# Shaping a nanobody against a MerR-type domain protein

An arginine on one of the target's helices offered a binder two kinds of contact: a charged tip to pair with and a long hydrocarbon stem to lean against. It belonged to an HTH MerR-type domain-containing protein from Hyphomicrobiales, and our sequence may cover just one domain of that protein.

The target sequence: MQFTPGQLRETVGISVETYRHWKRVLPPFADRQGYVAGFSIGDLVAARVLRCLTETFGVRAGHLSELSVAIVRLCNASPWAKLIDRDVVIAPEAQTCRMVGHGTESVRDKPIIICPMSPLMMELGSALKGLLPASEQQQFQFPPVEFSDVRRRAGRSS

The starting nanobody: QVQLVESGGGLVQTGGSLRLSCAASGRTFSLEAMGWFRQAPGKEREFVSSILWSSGEMFYANSVKGRFTISRDNAKNTVYLQMNSLKAEDTAVYYCAALFSETDEGGELIMRFYWGQGTQVTVSS

Predicted structure:
Amino acid sequence: MQFTPGQLRETVGISVETYRHWKRVLPPFADRQGYVAGFSIGDLVAARVLRCLTETFGVRAGHLSELSVAIVRLCNASPWAKLIDRDVVIAPEAQTCRMVGHGTESVRDKPIIICPMSPLMMELGSALKGLLPASEQQQFQFPPVEFSDVRRRAGRSS
Amino acid sequence: QVQLVESGGGLVQTGGSLRLSCAASGRTFSLEAMGWFRQAPGKEREFVSSILWSSGEMFYANSVKGRFTISRDNAKNTVYLQMNSLKAEDTAVYYCAALFSETDEGGELIMRFYWGQGTQVTVSS
């Protein structure tokens, strides 16, 4: 499935001016001769992460050029359903960017940035349901959170 | 461990050309991208050009479009930067960068950045 620049901007929640700036400074958004083949769902997820880094963490978009490539690759490497239970972890001194299970990254003696994916993915899922026909929405469902003790009390005693 | 070996920098007059190369060697992980960044004295490092390894898709900073061309040799894990119509503002240390992917013990994807030592490009009038 592919999305237009307008659908990306609406779903991710960025202005036309922000999108134009990203095209100038972020390789995954750079325009090749004015043609855009469309964005994957992983591209939308990556854009939402980049929005979080700029708006919540205050990182300038021009400083994200190398990280944007990594984030786009990470977000496209994971199925949609798996992303809700992940964190993006950026470790500048270790020179790494990774997707880890939510809450599994412990405090270290070096500065890191942790971007939990759950709230971002819920926001994107809601926006996509408002944008797409019901027949196309099934692939954007998330599996239930498993709390085996909670699930057992709530449902299985019947 | 990955090592990046850069070459091709030097002194050139305005309007001239240089060709940089960077070879990635060492233990092999999945190479995702290679590219070039530059840093002029007193300025922050900036993106110049990159190439995605699997697709060959190329990206350029606006300041170098039409003058610089990135290319690759997949068999040698080597990236090239052809710099034409050089301007004084292109004077900087040019760094090769490589992005690799690996999987940790738990099966989680790690994106790892490697940097070369840098090569000086000086454009004089």

Numbering runs sequentially along each chain and follows no antibody scheme. All structures and binding effects here were computed, and only experiments could confirm them.

That arginine was Arg73. At the start, the nanobody's CDR1 formed a salt bridge with it, while CDR3 covered its helix and ran along the neighbouring target strand at Gln95 to Arg98. CDR2 reached the target's Pro27 and Arg32, and the framework surrounded the target's Glu66. Each design changed the nanobody of the best design so far and was compared with it.

## Methionine 111 to phenylalanine

Changing methionine 111 to phenylalanine in CDR3 was predicted to be harmful. The methionine had nestled among the target's Ala70, Arg73, Leu74 and Cys97. The ring kept the backbone hydrogen bond to Cys97 but no longer packed against that residue, and the nanobody's Leu109 and Phe113 lost contacts too. A flexible chain probably fitted between helix and strand better than a rigid ring. Methionine stayed.

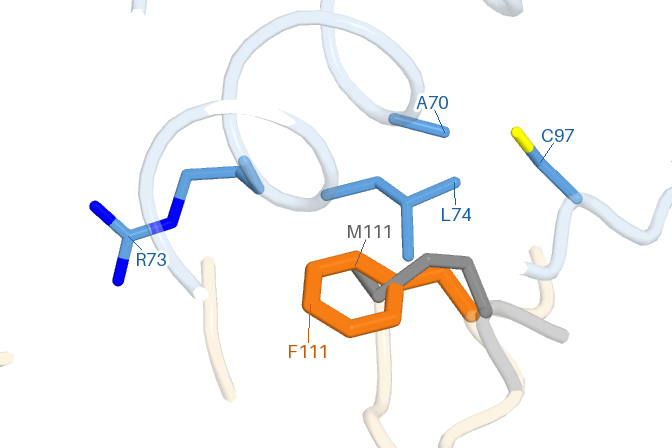
Methionine 111 to phenylalanine, with the old side chain in gray, the new one in orange and the target's Ala70, Arg73, Leu74 and Cys97 in blue. Dashes in these pictures mark polar contacts in a single prediction; the discussion ignores those that don't recur across predictions.

## Phenylalanine 59 to isoleucine

In CDR2, phenylalanine 59 to isoleucine was predicted to be harmless, though no improvement. Either side chain rested on the target's Pro27, so a branched hydrocarbon could apparently stand in for the ring here. The nanobody's Glu57 lost its packing against the target's Arg32, and the substitution was not kept.

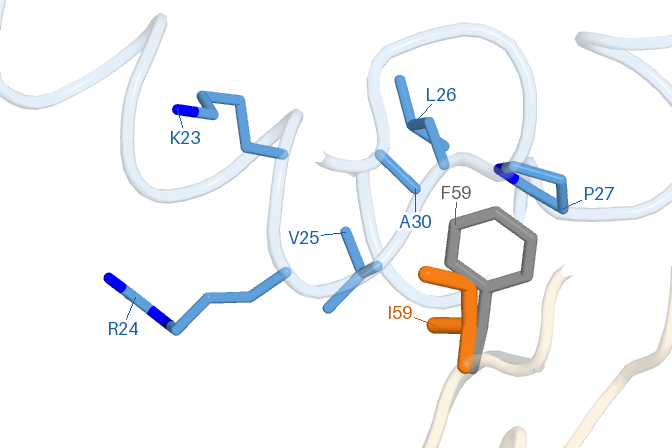
Phenylalanine 59 to isoleucine near the target's Pro27 and Ala30, with the old binder laid onto the new pose.

## Arginine 112 to glycine

The prediction for arginine 112 to glycine, in CDR3, was harmful. Arginine had lain against the target's Thr96, whereas glycine only grazed it and Gln95. Despite some new contacts elsewhere, the flanking Ile110 and Phe113 both lost packing against the target strand. Glycine's freedom of movement may have loosened this stretch of the loop, and it was dropped.

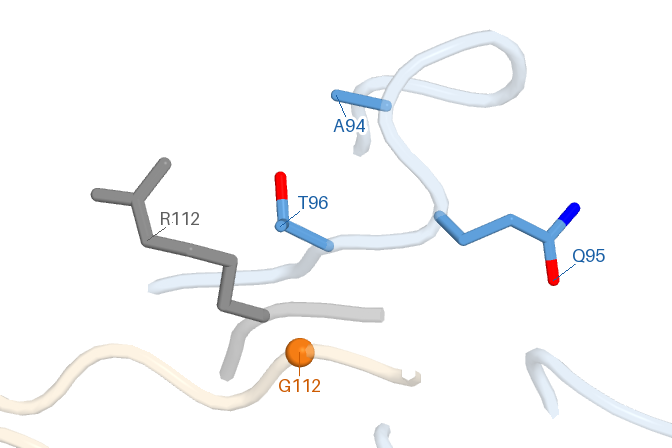
Arginine 112 to glycine beside the target's Ala94, Gln95 and Thr96.

## Isoleucine 110 to valine

Trimming isoleucine 110 to valine in CDR3 was predicted to be helpful. Both residues sat against the target's Thr96 and Arg98, so the contacts did not explain the gain. Valine keeps the branched shape that suits an extended strand, and its smaller size may simply have fitted more easily. This became the best design so far.

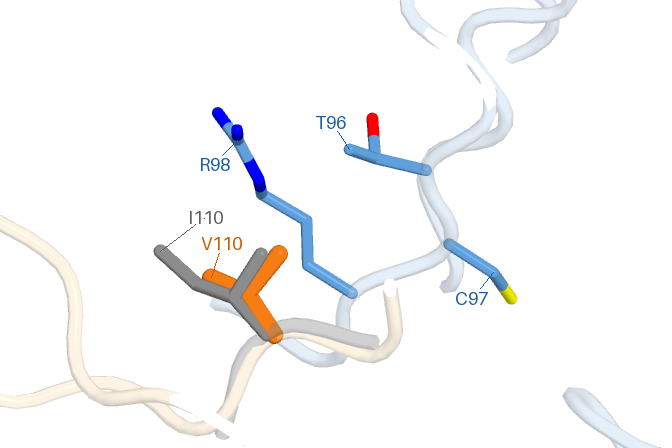
Isoleucine 110 to valine against the target's Thr96, Cys97 and Arg98.

## Phenylalanine 59 to valine and arginine 112 to glutamate

Together, phenylalanine 59 to valine and arginine 112 to glutamate were predicted to be very harmful. In the best design so far, Phe59 spread across the target's Pro27, Pro28, Ala30 and Arg32, a patch that valine hardly reached. Glutamate still met the target's Thr96, but the nanobody's Trp115 lost its hydrogen bond to the target's Gln95. Either the shrunken side chain or the reversed charge could have been responsible, and neither was kept.

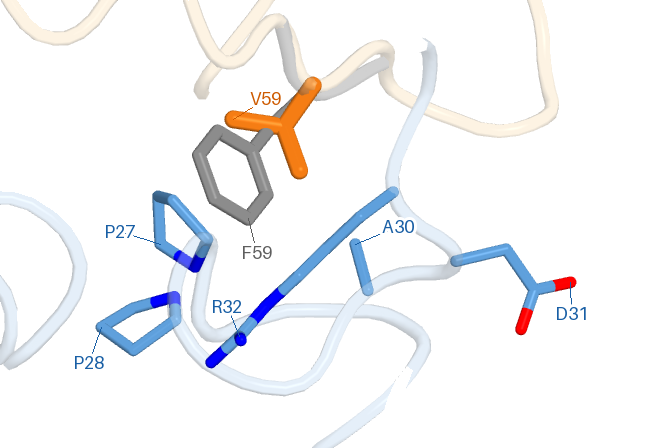
Phenylalanine 59 to valine beside the target's Pro27, Pro28, Ala30, Asp31 and Arg32.

## Aspartate 104 to serine and leucine 109 to tyrosine

Aspartate 104 to serine with leucine 109 to tyrosine, both in CDR3, was predicted to be severely harmful. Aspartate had just brushed the target's Arg98, and leucine had made a hydrophobic contact with its Leu74. The new design could not be placed reliably on the target. Crowding by tyrosine or the loss of a negative charge might explain that, but the two could not be separated. The pair was discarded.

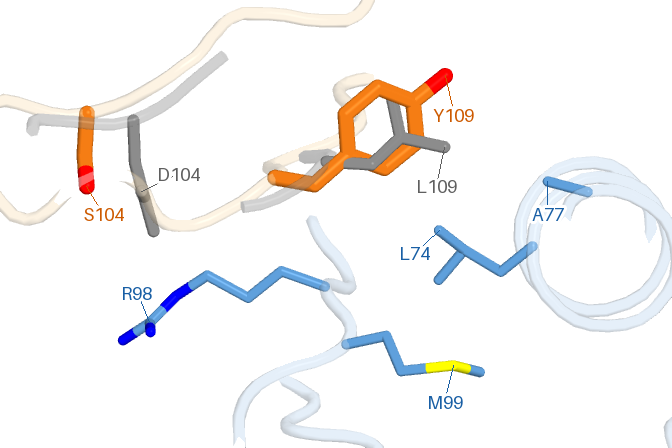
Leucine 109 to tyrosine and aspartate 104 to serine, with the target's Leu74, Ala77, Arg98 and Met99.

## Arginine 112 to serine

Replacing arginine 112 with serine was predicted to be harmless, with no real gain. Like glycine, serine gave up the packing against the target's Thr96, and the nanobody's Trp115 lost its hydrogen bond to the target's Gln95. The long, charged side chain therefore seemed dispensable, which pointed to backbone flexibility as glycine's problem. Arginine remained.

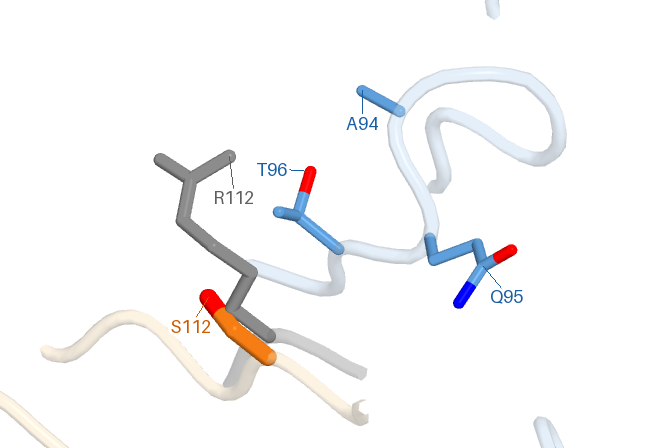
Arginine 112 to serine beside the target's Ala94, Gln95 and Thr96.

## Serine 54 to aspartate and phenylalanine 59 to tyrosine

Two CDR2 substitutions, serine 54 to aspartate and phenylalanine 59 to tyrosine, were jointly predicted to be harmful. Serine had skimmed the target's Arg73, and aspartate found no lasting partner despite its complementary charge. Tyrosine held on to the target's Arg32 but left Pro27, Pro28 and Ala30. Its hydroxyl may have suited that nonpolar patch poorly, although aspartate could share the blame. Both were set aside.

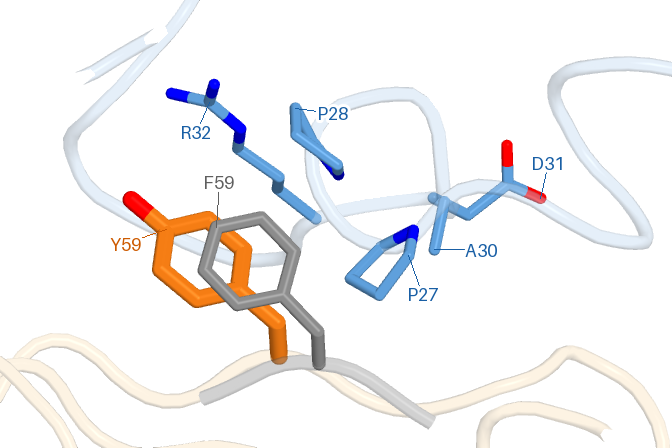
Phenylalanine 59 to tyrosine beside the target's Pro27, Pro28, Ala30, Asp31 and Arg32.

## Glutamate 108 to arginine

Reversing a CDR3 charge, glutamate 108 to arginine, was predicted to be strongly harmful. The salt bridge to the target's Arg86 gave way to packing against its Val100 and a hydrogen bond to its Thr104. The nanobody's Phe59 and Phe113 each lost a contact as well. A positive charge was plausibly unwelcome near the target's Arg86 and Arg98, and glutamate stayed.

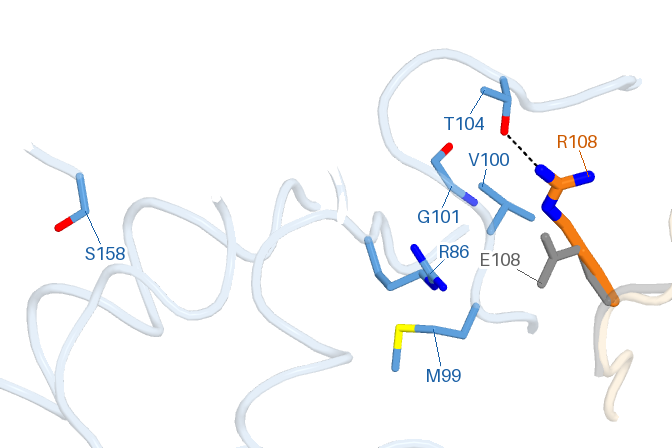
Glutamate 108 to arginine among the target's Arg86, Met99, Val100, Gly101 and Thr104.

## Alanine 33 to valine

Enlarging alanine 33 to valine in CDR1 was predicted to be helpful. Alanine had scarcely reached the target's Val69, whereas valine settled against both Val69 and Arg73, apparently filling a gap beside the helix. The nanobody's Leu52 also met Arg73, its Phe113 met Val69, and its Met58 formed a backbone hydrogen bond with the target's Gln33. This became the best design so far.

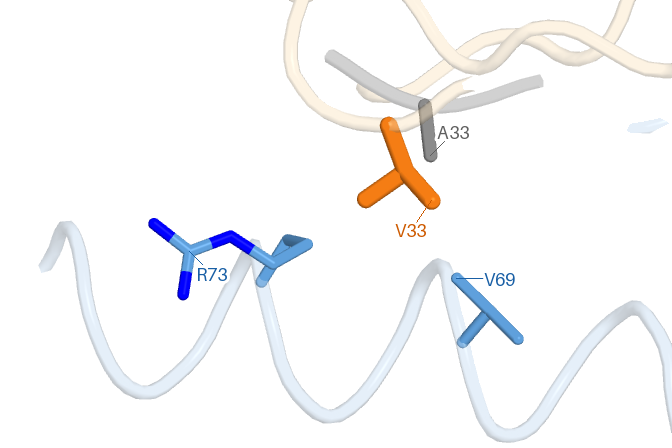
Alanine 33 to valine facing the target's Val69 and Arg73.

## Valine 33 to leucine

Going larger again, valine 33 to leucine, was predicted to be harmful. The nanobody shifted, and leucine lay against the target's Glu66 instead of Val69 and Arg73. New contacts formed elsewhere, but the salt bridge from framework Arg45 to Glu66 disappeared, as did the backbone bond from the nanobody's Met58. The gap seemed to have room for valine and little more, so valine was retained.

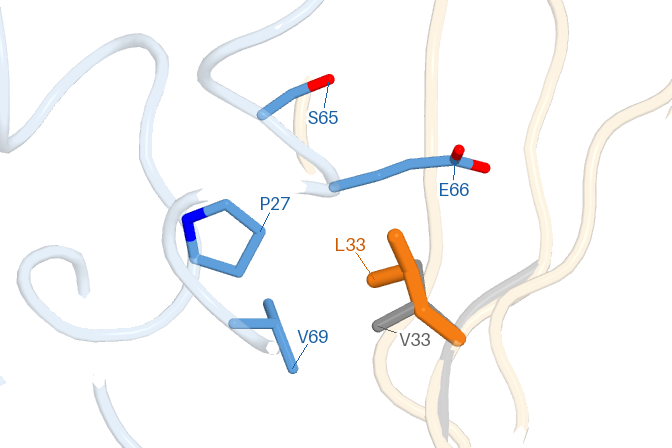
Valine 33 to leucine near the target's Ser65, Glu66 and Val69, with the old binder laid onto the new pose.

## Glutamate 108 to tyrosine

Glutamate 108 to tyrosine was predicted to be harmless, leaving the design about level. Glutamate had paired with the target's Arg86 and touched Val100, while tyrosine lay along the strand at Met99, Val100 and Gly101. Broader packing may have compensated for the salt bridge, suggesting that arginine's trouble here went beyond losing that bridge. Tyrosine was not adopted.

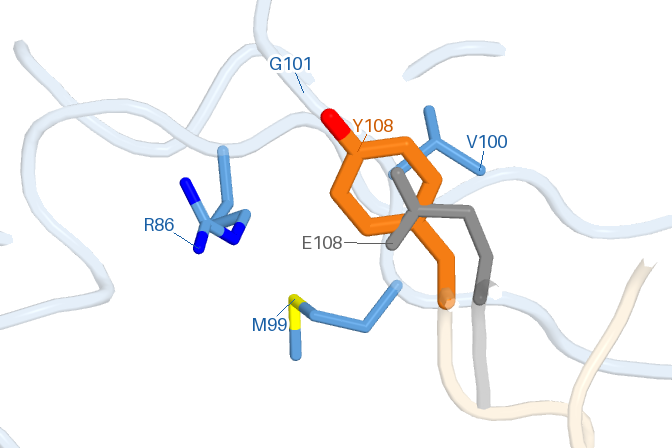
Glutamate 108 to tyrosine with the target's Arg86, Met99, Val100 and Gly101.

## Glutamate 57 to aspartate

Shortening glutamate 57 to aspartate in CDR2 was likewise predicted to be harmless. The shorter acid preserved the salt bridge to the target's Arg32 but no longer rested against it, so that packing appeared to matter little. With nothing gained, glutamate stayed.

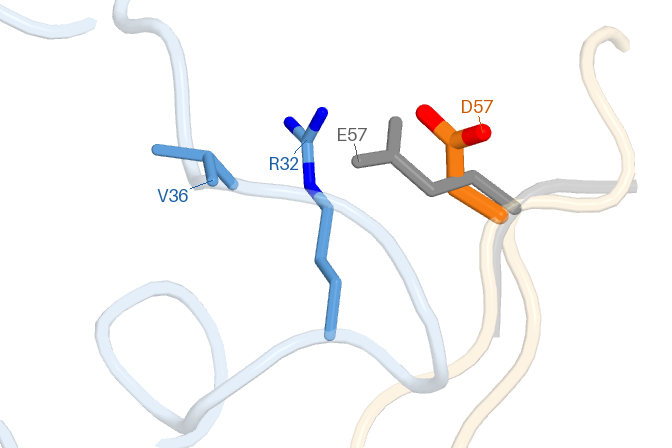
Glutamate 57 to aspartate near the target's Arg32 and Val36.

## Leucine 99 to isoleucine and methionine 111 to arginine

Combining leucine 99 to isoleucine with methionine 111 to arginine in CDR3 was predicted to be very harmful. The original residues had together covered the target's Val69, Ala70, Arg73 and Leu74, and the new design had no dependable pose. Pushing a positive charge into a hydrophobic site beside Arg73 was a likely cause, though isoleucine's different branching may have contributed. Neither went forward.

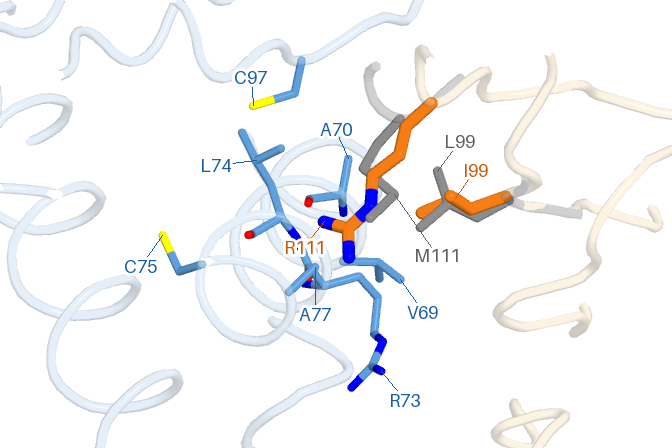
Methionine 111 to arginine and leucine 99 to isoleucine, laid onto the earlier design's pose, near the target's Val69, Ala70, Arg73, Leu74 and Cys97.

## Leucine 52 to isoleucine

The CDR2 substitution leucine 52 to isoleucine was predicted to be harmless, without being an advance. Leucine had leaned on the target's Arg73, which isoleucine only brushed, while the nanobody's Phe59 picked up the target's Pro28. Close contact from position 52 seemed optional, and leucine was left in place.

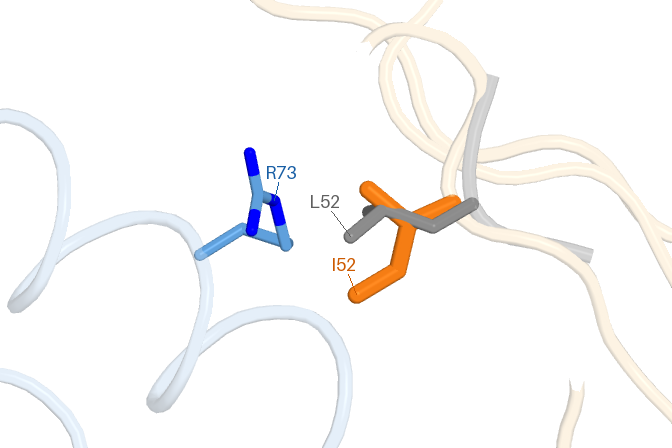
Leucine 52 to isoleucine beside the target's Arg73.

## Glutamate 57 to isoleucine and glutamate 108 to asparagine

Glutamate 57 to isoleucine and glutamate 108 to asparagine were together predicted to be helpful. Isoleucine traded the salt bridge with the target's Arg32 for hydrophobic contact with Val36. Asparagine gave up the bridge with the target's Arg86 and stayed against Val100. Elsewhere, the nanobody's Met111 regained packing against the target's Cys97, while its Leu52 and Phe113 each lost a contact. Exposed salt bridges often yield little because water competes for the charges, which may explain why these were expendable. Neither substitution could be credited alone, and the pair became the best design so far.

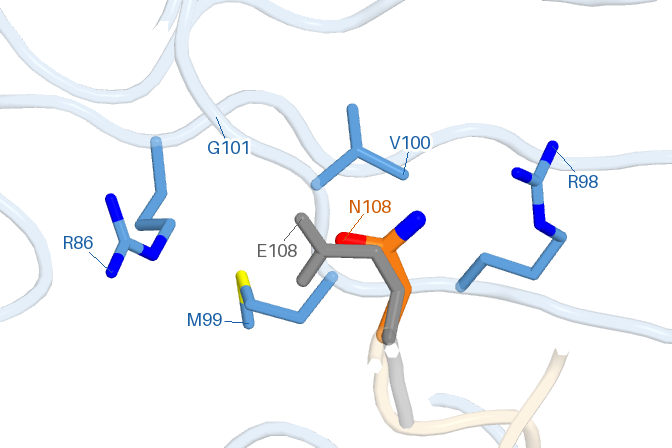
Glutamate 108 to asparagine among the target's Arg86, Arg98, Met99, Val100 and Gly101.

## Leucine 99 to methionine

In CDR3, leucine 99 to methionine was predicted to be harmful. Methionine touched the same target residues, Val69, Ala70 and Arg73, and the nanobody's Arg112 gained a hydrogen bond to the backbone of the target's Ala94. However, framework Arg45 lost its salt bridge to the target's Glu66, and the nanobody's Met111 lost its packing against the target's Cys97. Leucine's compact shape may have seated the nanobody better, and it stayed.

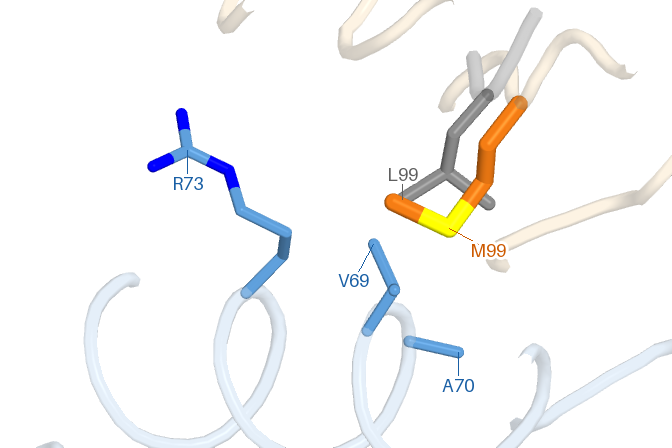
Leucine 99 to methionine against the target's Val69, Ala70 and Arg73.

## What this target wanted

The best design overall carried four substitutions: alanine 33 to valine, glutamate 57 to isoleucine, glutamate 108 to asparagine and isoleucine 110 to valine. It was predicted to bind far better than the starting nanobody, with a confidently modelled interface.

Its sequence: QVQLVESGGGLVQTGGSLRLSCAASGRTFSLEVMGWFRQAPGKEREFVSSILWSSGIMFYANSVKGRFTISRDNAKNTVYLQMNSLKAEDTAVYYCAALFSETDEGGNLVMRFYWGQGTQVTVSS

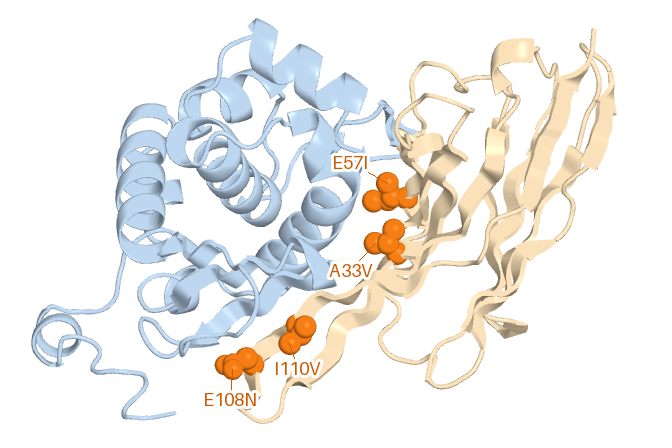
The whole final complex, with the target in pale blue, the binder in pale orange and the side chains that differ from the start as orange spheres.

The predictions favored closely fitted hydrophobic side chains over the target helix from Val69 to Leu74: valine at nanobody position 33, leucine at 99 and methionine at 111. Along the target strand they favored valine at 110, beside backbone hydrogen bonds from the nanobody's Leu109 and Met111. Position 112 accepted arginine or serine, and position 59 was well served by phenylalanine near the target's prolines, with isoleucine tolerated in an early design.

The nanobody's Glu32 kept its salt bridge to the target's Arg73, and its Phe37, Arg45, Phe113 and Trp115 surrounded the target's Glu66, although none of these was varied. At the edges, the predictions favored isoleucine at 57 and asparagine at 108, as a pair, over the two acids.

They argued against leucine at 33, methionine at 99, phenylalanine at 111, glycine at 112 and especially arginine at 108. Above all, the predictions favored side chains sized to the space around Arg73 and an undisturbed pairing with the target strand.